A tryptophan on a helix is the most distinctive residue of this site on the target, DNA damage-inducible protein I from Pseudomonadota. The binder is a 124-residue nanobody. Nothing here has been measured: all structures and effects on binding are computed predictions.

Target sequence: MRVEITVAKTQTLPPGALDALAEELTRRLNEHFPDDEAHVSVRYASANNLTVMGKGKEAREQVSHILQETWESADDWFPQ

Starting binder: DVQLVESGGGLVQAGGSLRLSCAASGFTFSETLMYWGRQAPGKGREWVSGIRKSGTVIAYASSVKGRFTISRDNAKNTLYLQMNNLKPEDTALYYCARPARLNFDDPKAPLLHWGQGTQVTVSS

A model of the two together, with the target as the first chain:
Amino acid sequence: MRVEITVAKTQTLPPGALDALAEELTRRLNEHFPDDEAHVSVRYASANNLTVMGKGKEAREQVSHILQETWESADDWFPQ
Amino acid sequence: DVQLVESGGGLVQAGGSLRLSCAASGFTFSETLMYWGRQAPGKGREWVSGIRKSGTVIAYASSVKGRFTISRDNAKNTLYLQMNNLKPEDTALYYCARPARLNFDDPKAPLLHWGQGTQVTVSS
């Protein structure tokens, strides 16, 4: 499974936030989809976007939900 | 529903101190990572500091390290920023923030929910 996330360059985020999100989301997706290794990319771009490749439409909804839970629990994984 | 209300800004001479407060409502503050950011006149918004629910500091921007102290009181749903040895370049609108509810169907949706801000002006 390949997950590509872009975050608009206009967002004001702590240093290292995108790399930390990529690492934690990879960990959670591997737990949720144990038979389909996750490859997560998170980078700045002109706009926010979520793209999920290698699975059907239901996978995008599941990844979006896991991403939401991951972001809301940033206290658990956000780097120093 | 989510509200973040900053206060404690004002006019202060260089070398002075101010303590900012951020009153939070509409969410479980004691379980939420919190941030301060600021926006100087004519510049983009910059990240200043963050604090975990436990009160452990994540980091400070290099420009404020050693002068600013972030803290929180979970019983009062309040975030603080103690600012010491203020400089004219600290003049900005100061905002608190929390992680937002995400919406990646909106290409410009914010990832952080920001308050309205409180003005800090440091005179030379």
């Amino acid at each position: 499974m390949r997950v590509e996330i872009t975050v608009a360059k206009t967002q004001t985020l702590p240093p290292g936030a995108l790399d930390a999100l990529a690492e934690e989301l990879t960990r959670r997706l591997n737990e949720h989809f144990p038979d389909d290794e996750a490859h997560v990319s998170v980078r700045y771009a002109s706009a926010n976007n979520l793209t999920v490749m290698g699975k059907g439409k239901e996978a995008r909804e599941q990844v979006s939900h896991i991403l939401q839970e991951t972001w809301e629990s940033a206290d658990d994984w956000f780097p120093q | 529903d989510v509200q973040l209300v900053e206060s404690g800004g004002g006019l202060v001479q260089a070398g002075g101190s101010l303590r900012l407060s951020c009153a939070a409502s509409g969410f479980t503050f004691s379980e939420t990572l919190m941030y301060w950011g600021r926006q100087a006149p004519g510049k983009g918004r910059e990240w200043v500091s963050g604090i975990r629910k436990s009160g452990t500091v994540i980091a400070y921007a290099s420009s404020v390290k050693g002068r600013f102290t972030i803290s929180r009181d979970n019983a009062k749903n309040t975030l603080y920023l103690q600012m010491n040895n203020l400089k004219p370049e600290d003049t900005a609108l100061y905002y608190c923030a929390r992680p937002a509810r995400l919406n990646f169907d909106d290409p410009k949706a914010p990832l952080l929910h920001w308050g309205q801000g409180t003005q800090v002006t440091v005179s030379s």

Numbering runs sequentially along each chain, without an antibody scheme. The tryptophan, target W71, meets P99, L102 and L111 of the binder's CDR3 loop, which also reaches target N48 and its neighbours. CDR1 and CDR2 face target D75 and F78, while the framework lies against the target loop from T12 to P15. Every replacement is in the binder, and each mutant is built on and compared with the baseline, the best design so far.

## Mutant 1

Are the CDR3 replacements F104M, K108N and L112F predicted to weaken binding?

Result: Yes, predicted binding weakens. Methionine keeps most partners of binder F104 but misses target I5, while binder N108 stays peripheral. Binder F112 adds contact with target W71 and new hydrogen bonds appear elsewhere, so added contacts do not guarantee improvement.

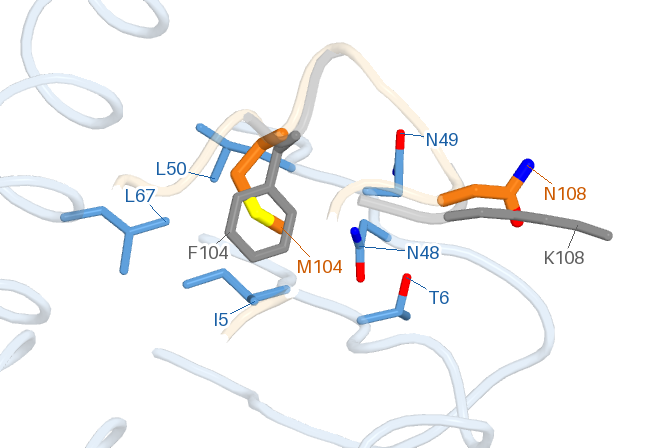
F104M and K108N with target I5, N48, L50 and L67; old side chains are gray, new ones orange and target residues blue. Throughout, dashed lines are the polar contacts of just the one model drawn; the text follows the consensus of the predictions, so the two can differ.

## Mutant 2

What consequence do I58V in CDR2 and F104T and D106N in CDR3 have for modelled binding?

Result: It is predicted to become much weaker. No reliable complex emerges, so the new contacts are unknown. Small, polar threonine may poorly replace a ring that lies against hydrophobic target I5, L50 and L67, but its effect is not isolated.

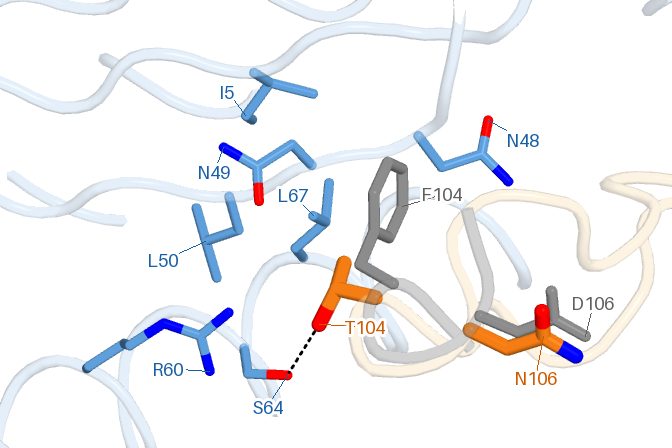
F104T and D106N with target I5, N48, L50 and L67.

## Mutant 3

In your opinion, do A100T, K108N and A109N in CDR3 push predicted affinity up or down?

Result: Down, by prediction. Binder positions 100 and 108 still only graze the target, and 109 keeps its backbone hydrogen bonds to target Q11 and N48. Binder D106, however, loses its backbone bond to target N48, suggesting a disturbed loop.

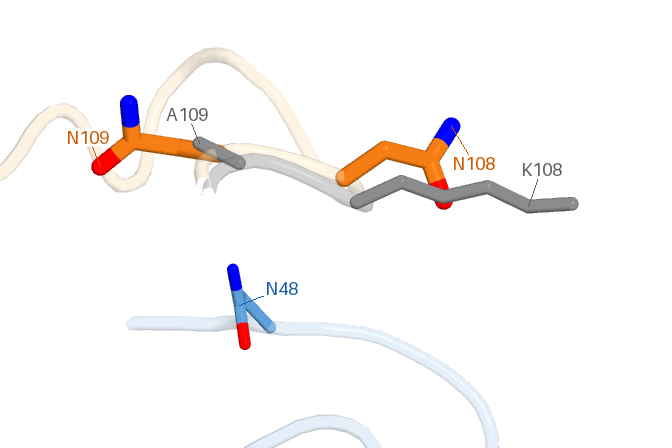
A109N and K108N with target N48.

## Mutant 4

Do R101Y, D106P and A109G in CDR3 compromise computed binding relative to the baseline?

Result: Yes, computed binding suffers severely. The binder cannot be placed with confidence. Proline lacks a backbone NH and restricts loop shape, which could disrupt the bond from binder position 106 to target N48, though the other replacements may contribute.

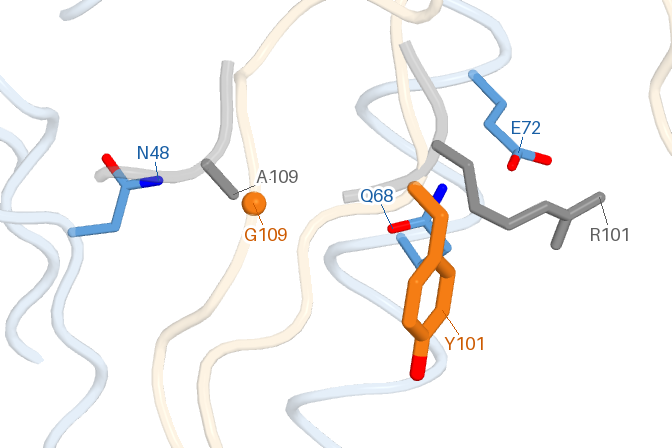
A109G and R101Y with target N48, Q68 and E72.

## Mutant 5

Is it true that L33P in CDR1 and N103D in CDR3 would leave predicted binding unaffected?

Result: Yes, the prediction is essentially unchanged, and the baseline stays. Binder position 33 keeps target D75 but gives up F78, and binder A100 gains a backbone bond to target Q68. Neither residue at binder position 103 makes lasting contact.

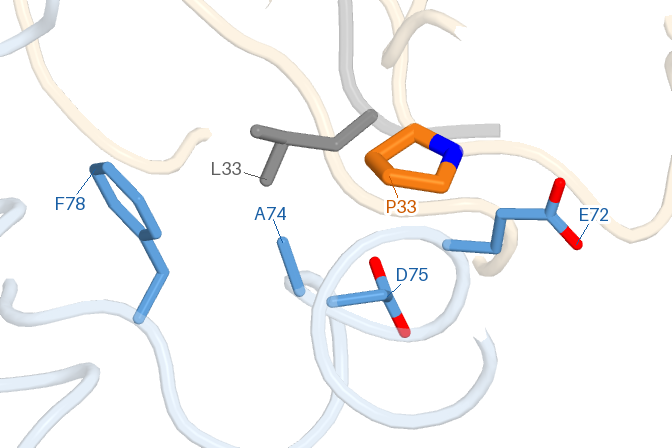
L33P with target A74, D75 and F78.

## Mutant 6

Are R101E, P107L and P110A in CDR3 expected to weaken binding?

Result: Yes, a large loss is expected. The contacts hardly explain it: binder L107 keeps the backbone pairing with target N48 and adds target A47, while the other positions remain marginal. Removing both prolines may loosen the loop, and glutamate may be unwelcome near target E72.

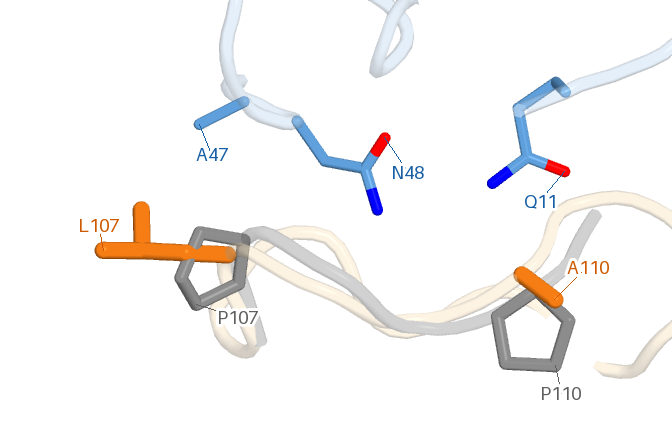
P107L and P110A with target Q11, A47 and N48.

## Mutant 7

What do R52K in CDR2 and K108D in CDR3 do to modelled binding?

Result: Modelled binding becomes stronger, and both enter the baseline. Binder K52 loses arginine's hydrogen bond to the target D75 backbone, keeps the one to target F78 and now also rests against that residue. Binder D108 reverses a charge while still only skimming target Q11 and N48. Either could be responsible.

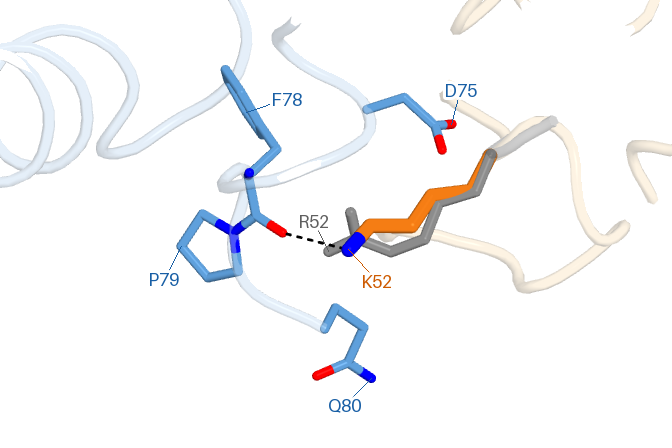
R52K with target D75, F78, P79 and Q80.

## Mutant 8

Would you expect T32S in CDR1 and L111F in CDR3 to move computed affinity up or down?

Result: Computed affinity goes down. Binder position 32 has no stable contact either way. Binder F111 retains target V7, Q11, L13 and W71 and adds N48, but the salt bridge from binder D105 to target R60 disappears. The larger ring may shift the loop in this setting.

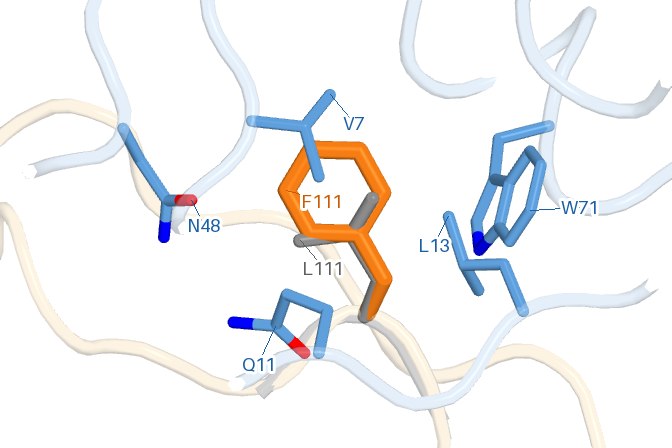
L111F with target V7, Q11, L13, N48 and W71.

## Mutant 9

Do F104M and L112I in CDR3 compromise predicted binding?

Result: Yes, it is predicted to fall below the baseline. Binder I112 meets target L13 just as leucine does. Binder M104 keeps target N48 and N49 but loses I5, L50 and L67, and that lost hydrophobic contact is a plausible cause.

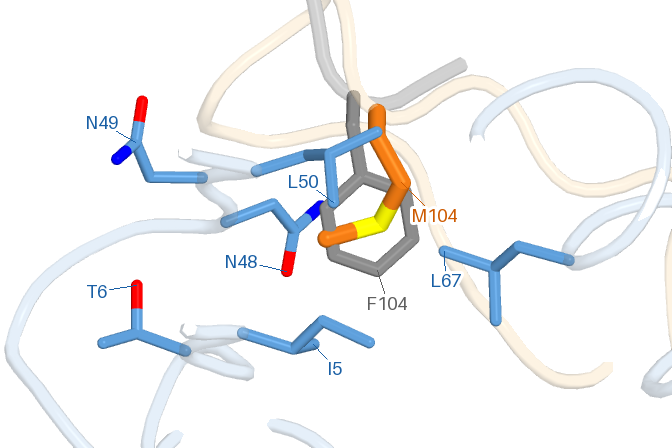
F104M with target I5, N48, N49, L50 and L67.

## Mutant 10

Would P107L and D108T in CDR3 leave modelled binding unaffected?

Result: No, modelled binding drops. Binder L107 again adds target A47 and preserves the backbone pairing with target N48, while binder T108 remains at the fringe. The contacts offer no explanation; losing proline's rigidity or aspartate's charge might matter.

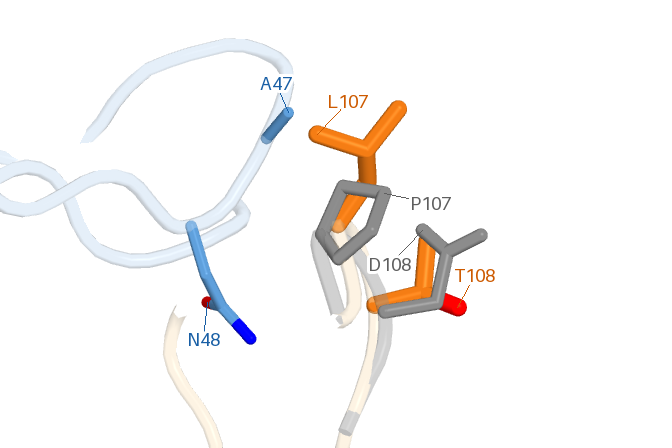
P107L and D108T with target A47 and N48.

## Mutant 11

Are F104L and L112D in CDR3 predicted to weaken binding?

Result: Yes, the predicted loss is large. Binder L104 misses target I5, and binder D112 leaves target L13 and only brushes T12. Binder Y35 and W114 also lose target P14 and T12, respectively. A carboxylate is a poor partner for leucine and may unsettle this whole edge.

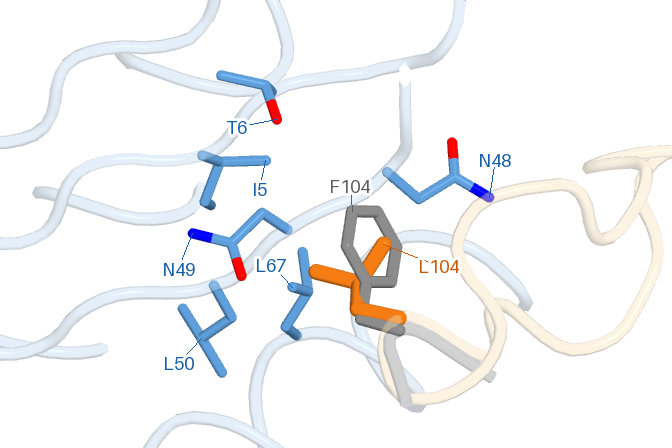
F104L with target I5, N48, L50 and L67.

## Mutant 12

What consequence do K53H in CDR2 and F104M and L111F in CDR3 have for computed binding?

Result: Computed binding becomes stronger, and all three are carried forward. Binder H53 adds a hydrogen bond to target D75, binder M104 loses only target I5, and binder F111 keeps leucine's partners. Binder R101 gains target E72, while binder K52 and L102 stop pressing against target D75 and Q68, respectively.

F104M and L111F each appear earlier in less favored mutants. A flexible methionine may accommodate the bulkier ring in the same loop, or histidine may supply the gain.

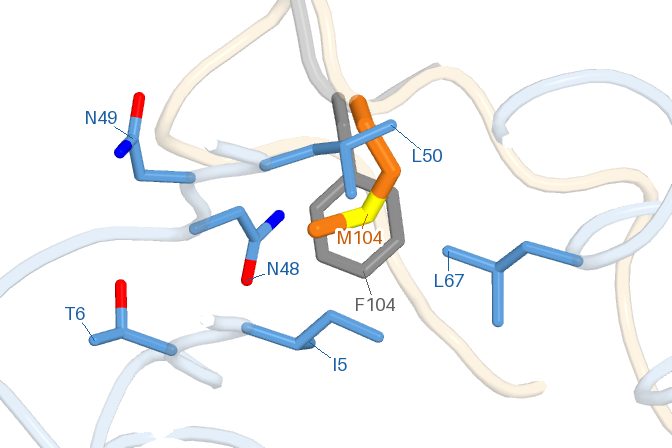
F104M with target I5, N48, N49, L50 and L67.

## Mutant 13

Which way do you think L33I in CDR1 and H53D in CDR2 push predicted affinity?

Result: Neither way, the prediction suggests, so the baseline stands. Binder I33 keeps target A74, D75 and F78 and adds a backbone bond to D75. Binder D53 trades histidine's side-chain bond for a like charge beside target D75. The effects may cancel, or both may be small.

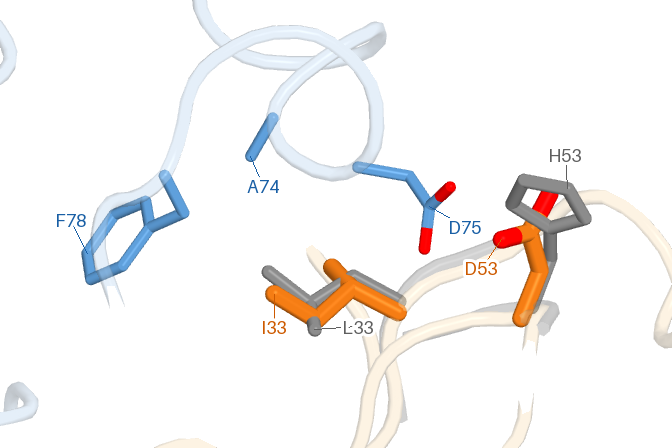
L33I and H53D with target A74, D75 and F78.

## Mutant 14

Do R101K and A109G in CDR3 compromise modelled binding relative to the baseline?

Result: No, modelled binding improves, and both are kept. Binder K101 still lies against target E72 but lacks arginine's salt bridge. Binder G109 keeps its backbone bonds to target Q11 and N48, while binder P107 loses a bond to target N48, though their backbones stay paired. These contacts do not explain the gain; glycine may ease backbone strain.

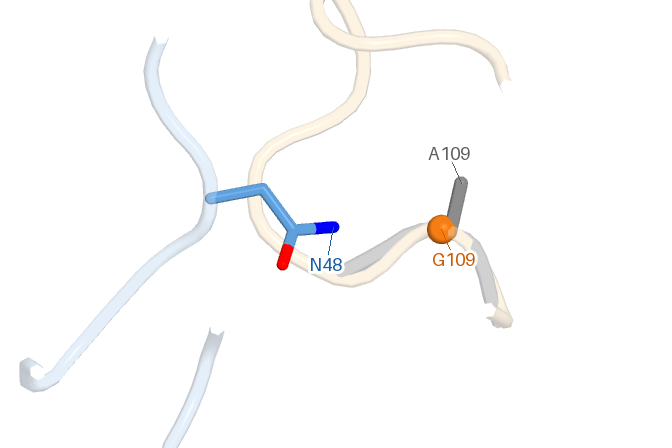
A109G with target N48.

## Mutant 15

Is it true that H53K and I58L in CDR2 would leave computed binding unaffected?

Result: Yes, computed binding is about the same, and neither is kept. Binder K53 loses the side-chain bond to target D75, but binder K52 regains contact there, and binder L58 reaches target Q80 as well as F78. Histidine therefore seems dispensable in this combination.

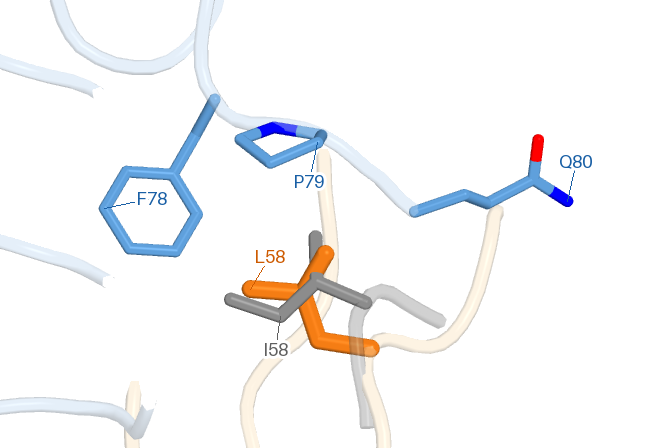
I58L with target F78, P79 and Q80.

## Mutant 16

Are L33I in CDR1 and R98Y in CDR3 expected to weaken binding?

Result: No, predicted binding looks unaffected, and the baseline remains. Isoleucine, similar to leucine in size and hydrophobicity, covers the same target A74, D75 and F78. Binder position 98 gives up only a glancing contact with target E72.

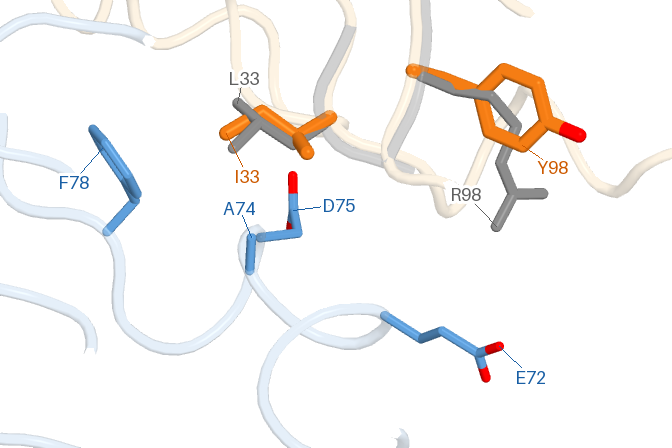
L33I and R98Y with target E72, A74, D75 and F78.

## Mutant 17

How do R98Y and P110H in CDR3 affect modelled binding?

Result: Modelled binding becomes much weaker. Binder Y98 again makes no lasting contact, and its tolerance in mutant 16 points to P110H. Like proline, histidine only grazes target Q11, but binder D106 loses its backbone bond to target N48. Proline probably contributes through loop shape.

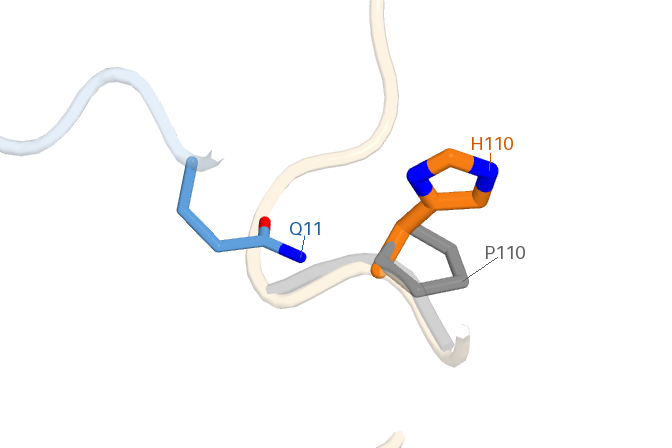
P110H with target Q11.

## Mutant 18

In your view, do H53N in CDR2 and P110K in CDR3 move predicted affinity up or down?

Result: Predicted affinity moves down. Binder N53 reproduces histidine's contacts with target D75, and binder K110 only skims target Q11. Binder D106 again loses its bond to target N48, supporting the inference that the proline organizes CDR3.

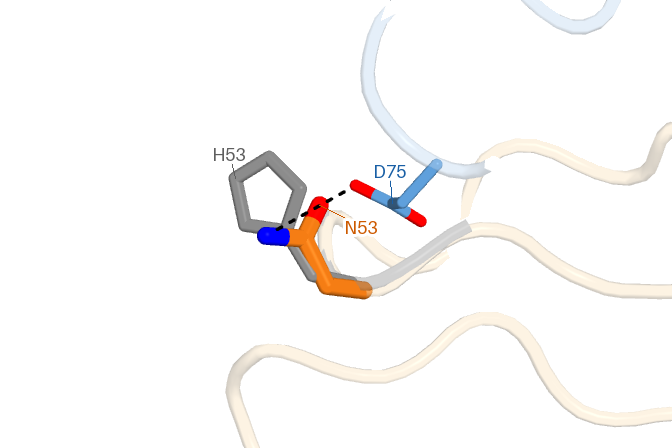
H53N with target D75.

## Mutant 19

Do M104G and F111R in CDR3 compromise computed binding relative to the baseline?

Result: Yes, the computed loss is large. Binder G104 has no side chain to lay against target L50 and L67, and charged binder R111 loses the nonpolar contacts with target V7, L13 and W71. Despite new contacts elsewhere, binder D105, D106 and P107 lose their links to target R60 and N48, suggesting a loop stripped of its hydrophobic anchors.

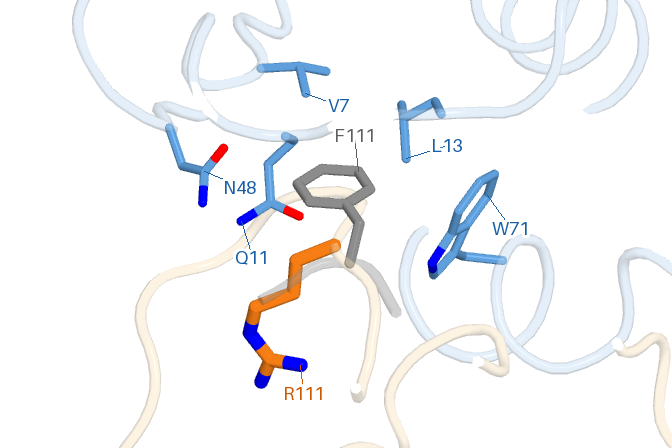
F111R with target V7, Q11, L13, N48 and W71.

## What this target wants

The best design is mutant 14, predicted to bind far better than the start. It carries R52K, K53H, R101K, F104M, K108D, A109G and L111F.

Final binder: DVQLVESGGGLVQAGGSLRLSCAASGFTFSETLMYWGRQAPGKGREWVSGIKHSGTVIAYASSVKGRFTISRDNAKNTLYLQMNNLKPEDTALYYCARPAKLNMDDPDGPFLHWGQGTQVTVSS

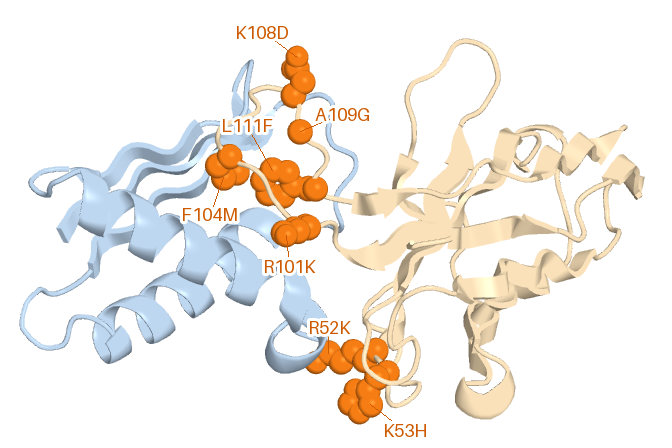
The whole final complex, with the target pale blue, the binder pale orange and side chains that differ from the start as orange spheres.

The predictions favor large hydrophobic side chains at binder position 104, against target N48, N49, L50 and L67, and at 111, against target V7, Q11, L13 and W71. Methionine and phenylalanine, respectively, appear in an improvement only when introduced together, so they are best considered as a pair. Binder P99 and L102 complete the cover of target W71, while binder L112 and framework W47 cover target L13.

They also favor a CDR3 shape that lets binder positions 106, 107 and 109 hydrogen-bond through their backbones to target N48, with binder D105 paired to target R60. Every mutant replacing binder D106, P107 or P110 fares worse, although always alongside other replacements. Small residues appear to suit binder position 109.

The region facing target D75 and F78 looks more forgiving. The best design has lysine at binder position 52; leucine or isoleucine serves at 33 and 58, and several polar residues are tolerated at 53.

The predictions argue against small or polar residues at binder position 104, charges at 111 or 112, and replacing the prolines at 107 and 110 merely because their side chains make little contact.